Minibinder variants against a SnoaL-like polyketide cyclase

The binder covers a surface made mostly of beta strands, where aliphatic and aromatic side chains lie among charged ones. This surface belongs to a SnoaL-like polyketide cyclase from Geodermatophilaceae, and the 63-residue minibinder lays two helices across it. All structures and binding outcomes here are computed, and none is measured.

Target sequence: MSVEDNKRLVARAVGEVINGGDLGAVEGLFAPDIARTAREWVAPFRAAFPDVRMQTVALVGEGDSVVGHFRCSGTQTGPWMGRPATGRAFRDVREVYWFTVRGGRIVDWWGLEDNDDRRRQLRSGGAPA

Starting binder sequence: YEANLNPEEFIRVMIILMVFLIKQIIKYLKENPKESPKKKINFVKKALFIYRLFKKPYLKVLQ

Computed backbone of the complex, before any changes:
């Protein structure tokens, strides 16, 4: 598959699974041997932030790799990282991910999220839901 | 964001990304002092790989 095909696959995963909450779409987007891990990655976050919006700043591909730079927003209506729901919103938290694509499926990923910024905003930011 | 950005905006975005990645590396090292050197080096290598890939499209445009 081309680099552009890999970028489109990652964009679909962000849109359908993370933003759309369609955990059924995992089967078509992630390799079979990591599908459970992918659902376990996304489901707790969506349970805490059902209105999550992960906005793509940039996607860049090379070979089997796609790196994404994202800004993430949401409202905490469920527990997250051992902390009870706050009802507060976070906006534009920076996230960066490295996806590996093989055979038209995501086979692995690694990411960094500014959770200090997210936690700071959830303590003091945003109007209550 | 790639080839359509003017050079000043691209440089700003790359600086913001560099600062973010450095902060994440420092946080990882501070929070995981007992982690093996191999895992620490691997974390830094992954962060540098991400930065390198984001830089690559701009360098092609300058050529």
């Amino acid at each position: 598959m081309s680099v552009e095909d890999n970028k489109r696959l990652v964009a679909r995963a962000v849109g359908e699974v993370i933003n759309g909450g369609d955990l059924g779409a995992v089967e078509g987007l992630f390799a079979p041997d990591i599908a459970r891990t992918a659902r376990e990655w996304v489901a707790p976050f969506r349970a805490a932030f059902p209105d999550v919006r992960m906005q793509t700043v940039a996607l860049v591909g090379e070979g089997d790799s796609v790196v994404g730079h994202f800004r993430c927003s949401g409202t905490q209506t469920g527990p997250w990282m051992g902390r009870p729901a706050t009802g507060r919103a976070f906006r534009d938290v920076r996230e960066v991910y490295w996806f590996t694509v093989r055979g038209g499926r995501i086979v692995d990923w690694w990411g960094l999220e500014d959770n200090d910024d997210r936690r700071r905003q959830l303590r003091s930011g945003g109007a209550p839901a | 964001y790639e080839a359509n950005l003017n050079p000043e905006e691209f440089i700003r975005v790359m600086i913001i990304l560099m600062v973010f990645l450095i902060k994440q590396i420092i946080k990882y090292l501070k929070e995981n002092p007992k982690e093996s050197p191999k895992k620490k080096i691997n974390f830094v290598k992954k962060a540098l790989f991400i930065y390198r890939l984001f830089k690559k499209p701009y360098l092609k445009v300058l050529q």

At the start, binder helix 1 sets F20 against target R94, V96 and L112 and pairs K27 with target D116. Helix 2 runs from target W110 and W98 across to target V60 and E62. Below, target residues are always marked as such, and all others are the binder's. Each mutant is made from the best design so far and compared with it.

When Y1V+F49W is introduced into the starting design, predicted binding is greatly weakened. Beforehand, Y1 rests on target A58, and F49 in helix 2 lies against target S65 and W98. The mutant cannot be placed reliably on the target. The larger indole may crowd its site, or valine may be a poor substitute for the terminal tyrosine, but the effects cannot be separated.

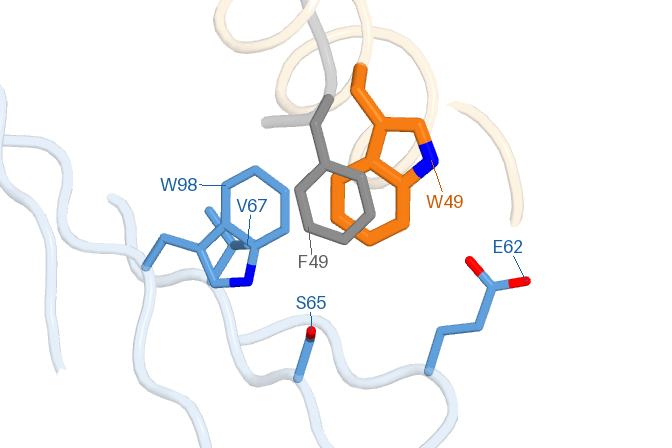
F49W beside target E62, S65, V67 and W98, with the old side chain gray, the new one orange and target residues blue. The close-ups each come from a single predicted structure, whose polar contacts are dashed; some don't hold up in repeat predictions, and the text doesn't count them.

L17A is estimated to diminish binding sharply. L17 in helix 1 only grazes target V96, yet with alanine there the model finds no dependable bound arrangement. So slight a contact does not explain the loss, though leucine may help support the helices in this particular sequence.

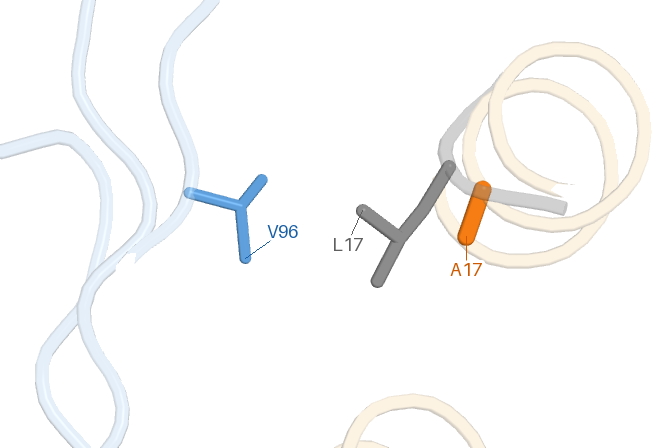
L17A near target V96, with the mutant overlaid on the earlier design.

In the L21M mutant, the modelled interaction is preserved. Leucine at this helix 1 position hardly reaches target L112, whereas the longer, flexible methionine lies against target V96 and L112, and L17 now meets target H69. The added contacts bring no clear advantage, so the starting design stays.

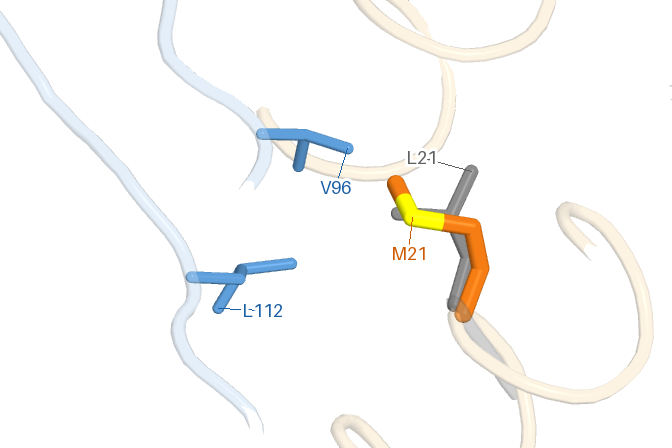
L21M with target V96 and L112.

Against the target, M14H makes for a better predicted binder, and it becomes the best design so far. Neither side chain at this helix 1 position holds a steady target contact. Elsewhere, Y1 gains target R8 and A11 and L17 gains target H69, while packing is lost between F20 and target E113 and between K27 and target D116. The benefit may be indirect, through a small change in how the helix sits.

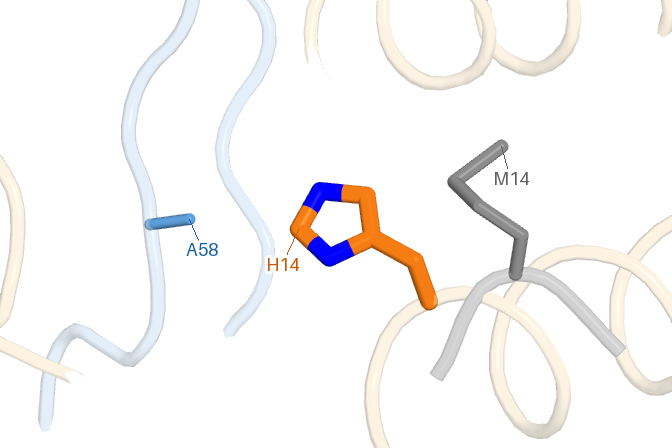
M14H with target A58.

When L17A+P57A is introduced into the M14H design, computed binding improves, and both mutations are carried forward. The alanines keep their predecessors' partners, target H69 for position 17 and target V60 for position 57. V13 now lies on target V57 and makes a backbone hydrogen bond to target H69, which I16 also reaches. A few contacts go, including Y1 with target R8.

A smaller residue 17 may let helix 1 come closer, and alanine generally suits a helix better than proline. However, L17A alone is very unfavorable in the starting design, so its effect appears to depend on H14, A57 or both.

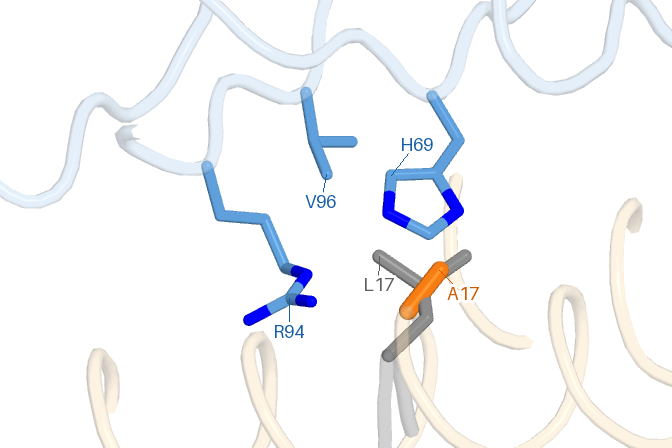
L17A with target H69, R94 and V96.

The model estimates that F10R boosts binding, and it joins the best design so far. This helix 1 position has no lasting target contact before or after, and the only gain is Y1 against target L59. The contacts explain little, but replacing a hydrophobic ring with a charged group may suit a position outside the interface.

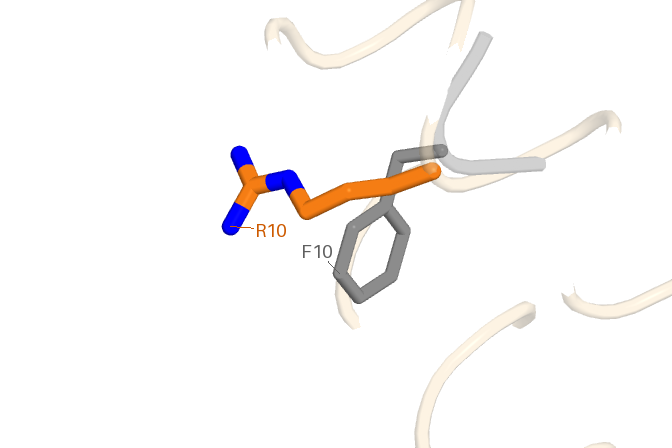
F10R, with no target residue near enough to draw.

In the I50L+L53M mutant, the predicted interaction is much weaker. L50 keeps the isoleucine's partners, target V67, V96, W98 and W110. M53 retains target E62 and V67 and adds target V60, G61 and S65. Meanwhile, A47 loses target W110 and F54 loses target G68. Both mutations preserve hydrophobicity, which suggests that side-chain shape matters to the seating of helix 2, although neither can be blamed alone.

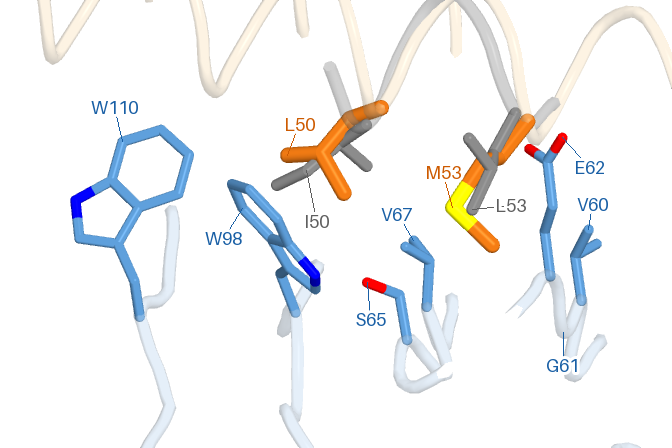
I50L+L53M with target V60, E62, S65, V67, W98 and W110.

N4D+V13R makes for a worse binder in the model. Loop position 4 has no stable target partner as either residue. R13 keeps the valine's contacts with target V57 and H69 and adds a hydrogen bond to the backbone of target V57, while Y1 loses target A11. The extra bond apparently does not offset whatever the pair costs.

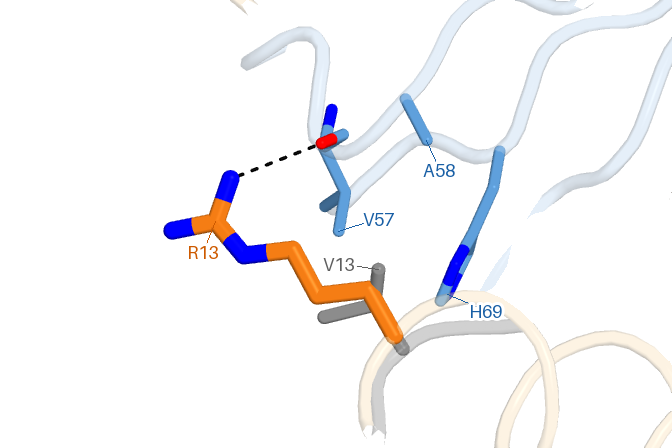
V13R with target V57, A58 and H69.

When K46I is introduced, predicted binding falls steeply. Both residues lie against target W98 and W110, but in the mutant A47 loses target W110, I50 loses target V96 and I16 loses target H69. Lysine can stretch its flexible chain along tryptophan rings, whereas isoleucine branches near the backbone and may prop helix 2 away from them.

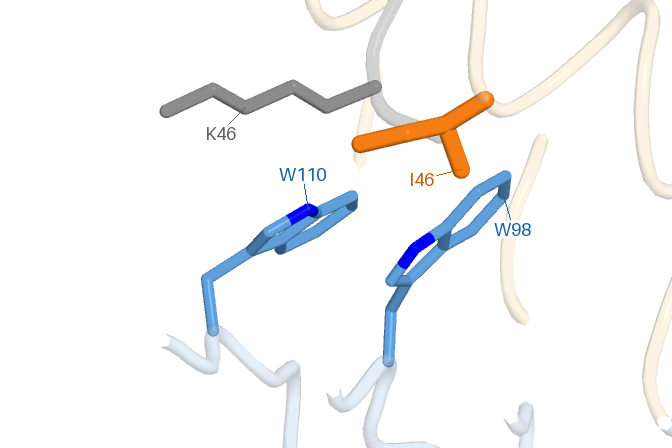
K46I with target W98 and W110.

By the model's estimate, V13E+I41F leaves binding about the same, and the pair is not kept. E13 preserves the valine's contacts, adds packing on target H69 and forms a salt bridge with target R71, while I16 loses target H69. Position 41 in helix 2 has no steady partner either way. The new charge pair may only repay the cost of drawing glutamate out of water.

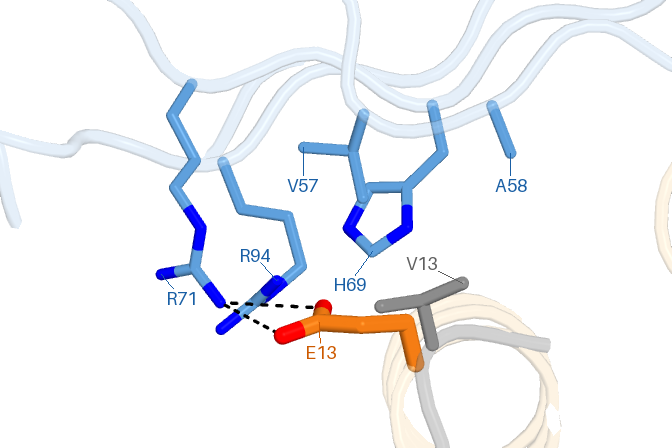
V13E with target V57, H69, R71 and R94.

In the F43W+K46W mutant, the computed interaction is greatly weakened. Position 43 still touches target W110 and L112, and position 46 still touches target W98 and W110, so the contacts do not explain the drop. One possibility is that the added indoles fit poorly against a surface that already carries bulky tryptophans.

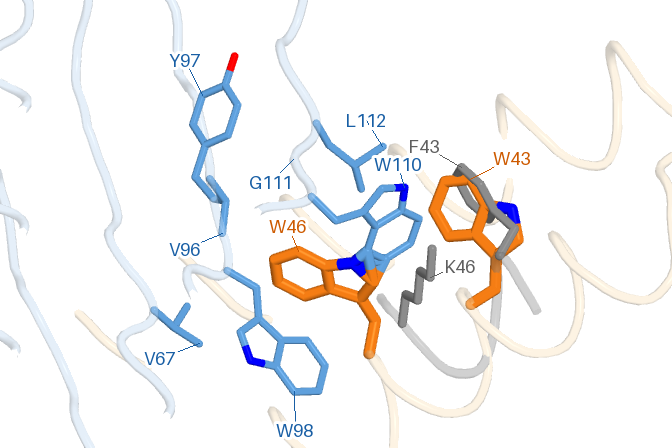
F43W+K46W with target V96, W98, W110 and L112.

Y1M+H14Y makes for an essentially unchanged binder in the prediction, and is not carried forward. M1 gives up the tyrosine's contacts with target A11 and L59 and only brushes target T56. Y14 settles on target A58 and V60, which histidine scarcely reaches. The loss and gain may cancel, or both may be unimportant.

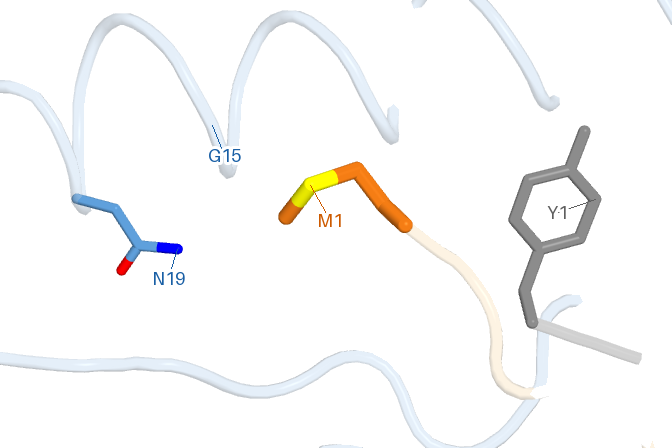
Y1M with target G15 and N19, with the earlier binder overlaid on the mutant.

When Q24N is introduced, modelled binding is left essentially unchanged. The amide in helix 1 meets target L112 at either length, so this contact appears to tolerate the loss of a methylene group. Q24 stays.

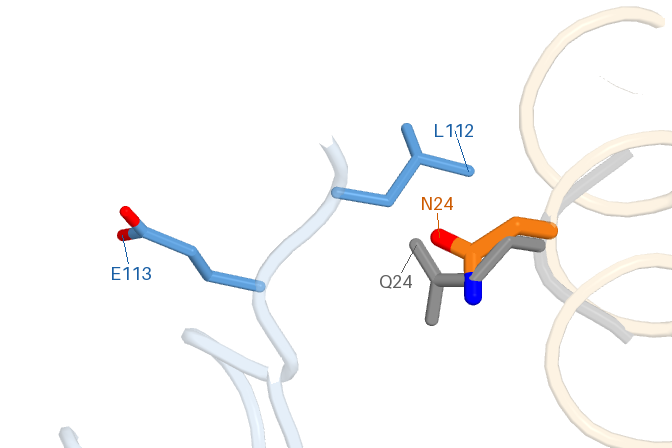
Q24N with target L112 and E113.

F49Y+L53E is estimated to diminish binding severely. The binder shifts on the target: position 49 trades target S65 and W98 for a glancing contact with target A58, and position 53 trades target E62 and V67 for one with target H69. Glutamate would put a negative charge beside target E62 and remove hydrophobic cover from target V67. That is a plausible cause, though the tyrosine hydroxyl may contribute.

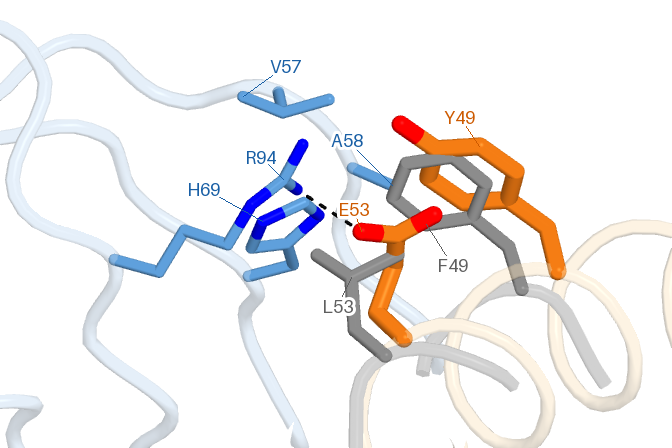
F49Y+L53E with target V57, A58, H69 and R94, with the earlier binder overlaid on the mutant.

In the single V13R mutant, the predicted interaction is weakened. Arginine again keeps the valine's contacts and adds a hydrogen bond to the backbone of target V57. V13R is therefore unfavorable even without N4D. The contacts do not show why, but repulsion from target R71 would fit with glutamate being tolerated here.

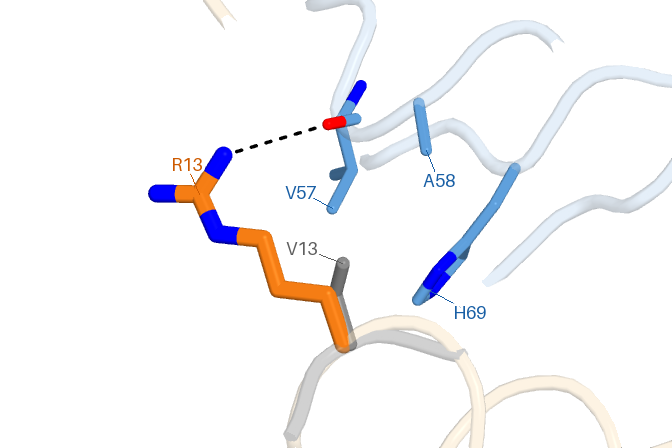
V13R with target V57, A58 and H69.

Against the target, H14Y+A47V makes for a binder of about the same expected strength. Y14 again rests on target A58 and V60, and V47 in helix 2 adds target L112 to the alanine's contact with target W110. Y1 loses target A11 and I50 loses target V96, so the added bulk seems only to redistribute packing. Neither mutation is kept.

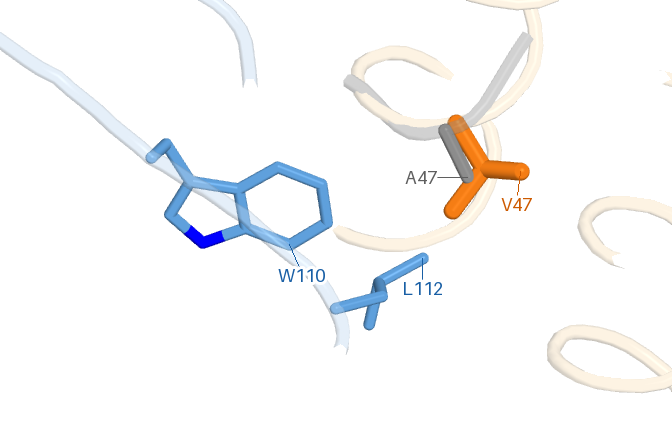
A47V with target W110 and L112.

When K55Y is introduced, predicted binding hardly moves. Although its helix 2 neighbors F54 and K56 engage the target, position 55 makes no consistent contact as lysine or tyrosine, which probably explains the tolerance. K55 stays.

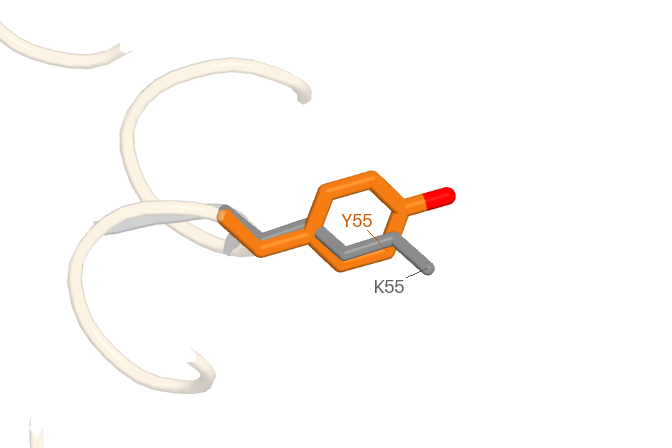
K55Y, with no target residue near enough to draw.

The model estimates that L5F does not appreciably change binding. In the N-terminal loop, leucine skims target V57 and phenylalanine lies more fully against it. Extra packing from a presumably mobile segment seems to be worth little, and L5 is retained.

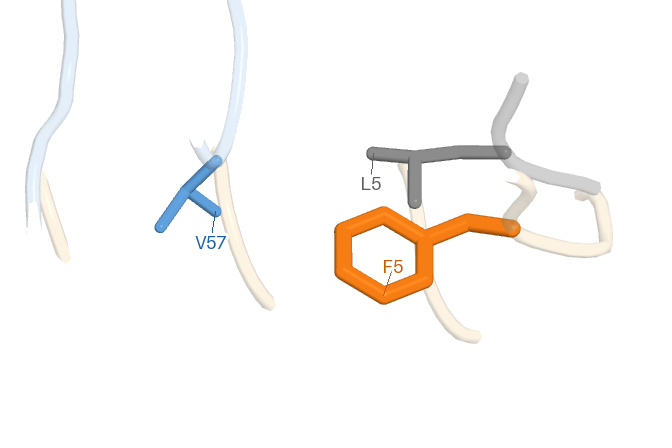
L5F with target V57.

In the F54D mutant, the modelled interaction is far weaker. F54 in helix 2 covers target V60, V67, G68 and H69, and with aspartate no reliable complex emerges. A short, charged side chain probably cannot fill the ring's space and is costly to bury on this largely nonpolar patch.

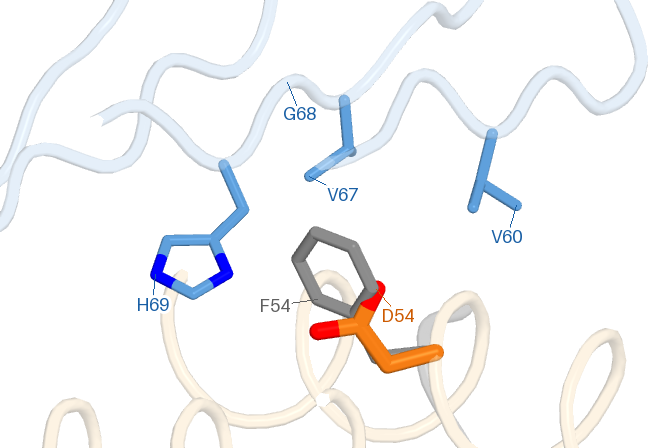
F54D with target V60, V67, G68 and H69.

The best design overall carries F10R+M14H+L17A+P57A. It ranks far above the start in predicted binding, and its interface is modelled with confidence.

Final binder sequence: YEANLNPEERIRVHIIAMVFLIKQIIKYLKENPKESPKKKINFVKKALFIYRLFKKAYLKVLQ

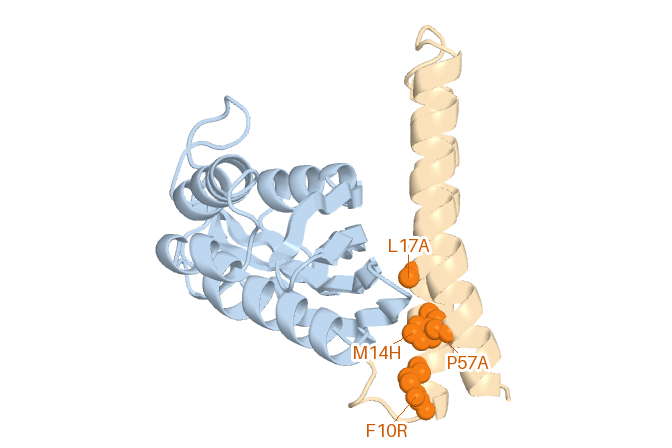
The final complex, with the target pale blue, the binder pale orange and side chains that differ from the start as orange spheres.

The predictions favor a closely fitted, mostly hydrophobic face on helix 2. It has F43 on target W110 and L112, a flexible K46 along target W98 and W110, F49 and I50 around target W98, L53 on target V67, and the ring of F54 over target V60 and V67. Single mutants support K46 and F54 directly, while the evidence for the others comes from pairs. Helix 1 adds F20 over target V96 and L112, and K27 and K56 form salt bridges with target D116 and E62, though these positions are not varied.

The model also favors histidine over methionine at 14, arginine over phenylalanine at 10, and alanines at 17 and 57 together once H14 is present. It disfavors isoleucine at 46, arginine at 13, aspartate at 54, and the paired changes in size, shape or charge along the contact face of helix 2. Additional contacts, as seen at 5, 13, 21 and 47, are not enough in themselves to improve predicted binding.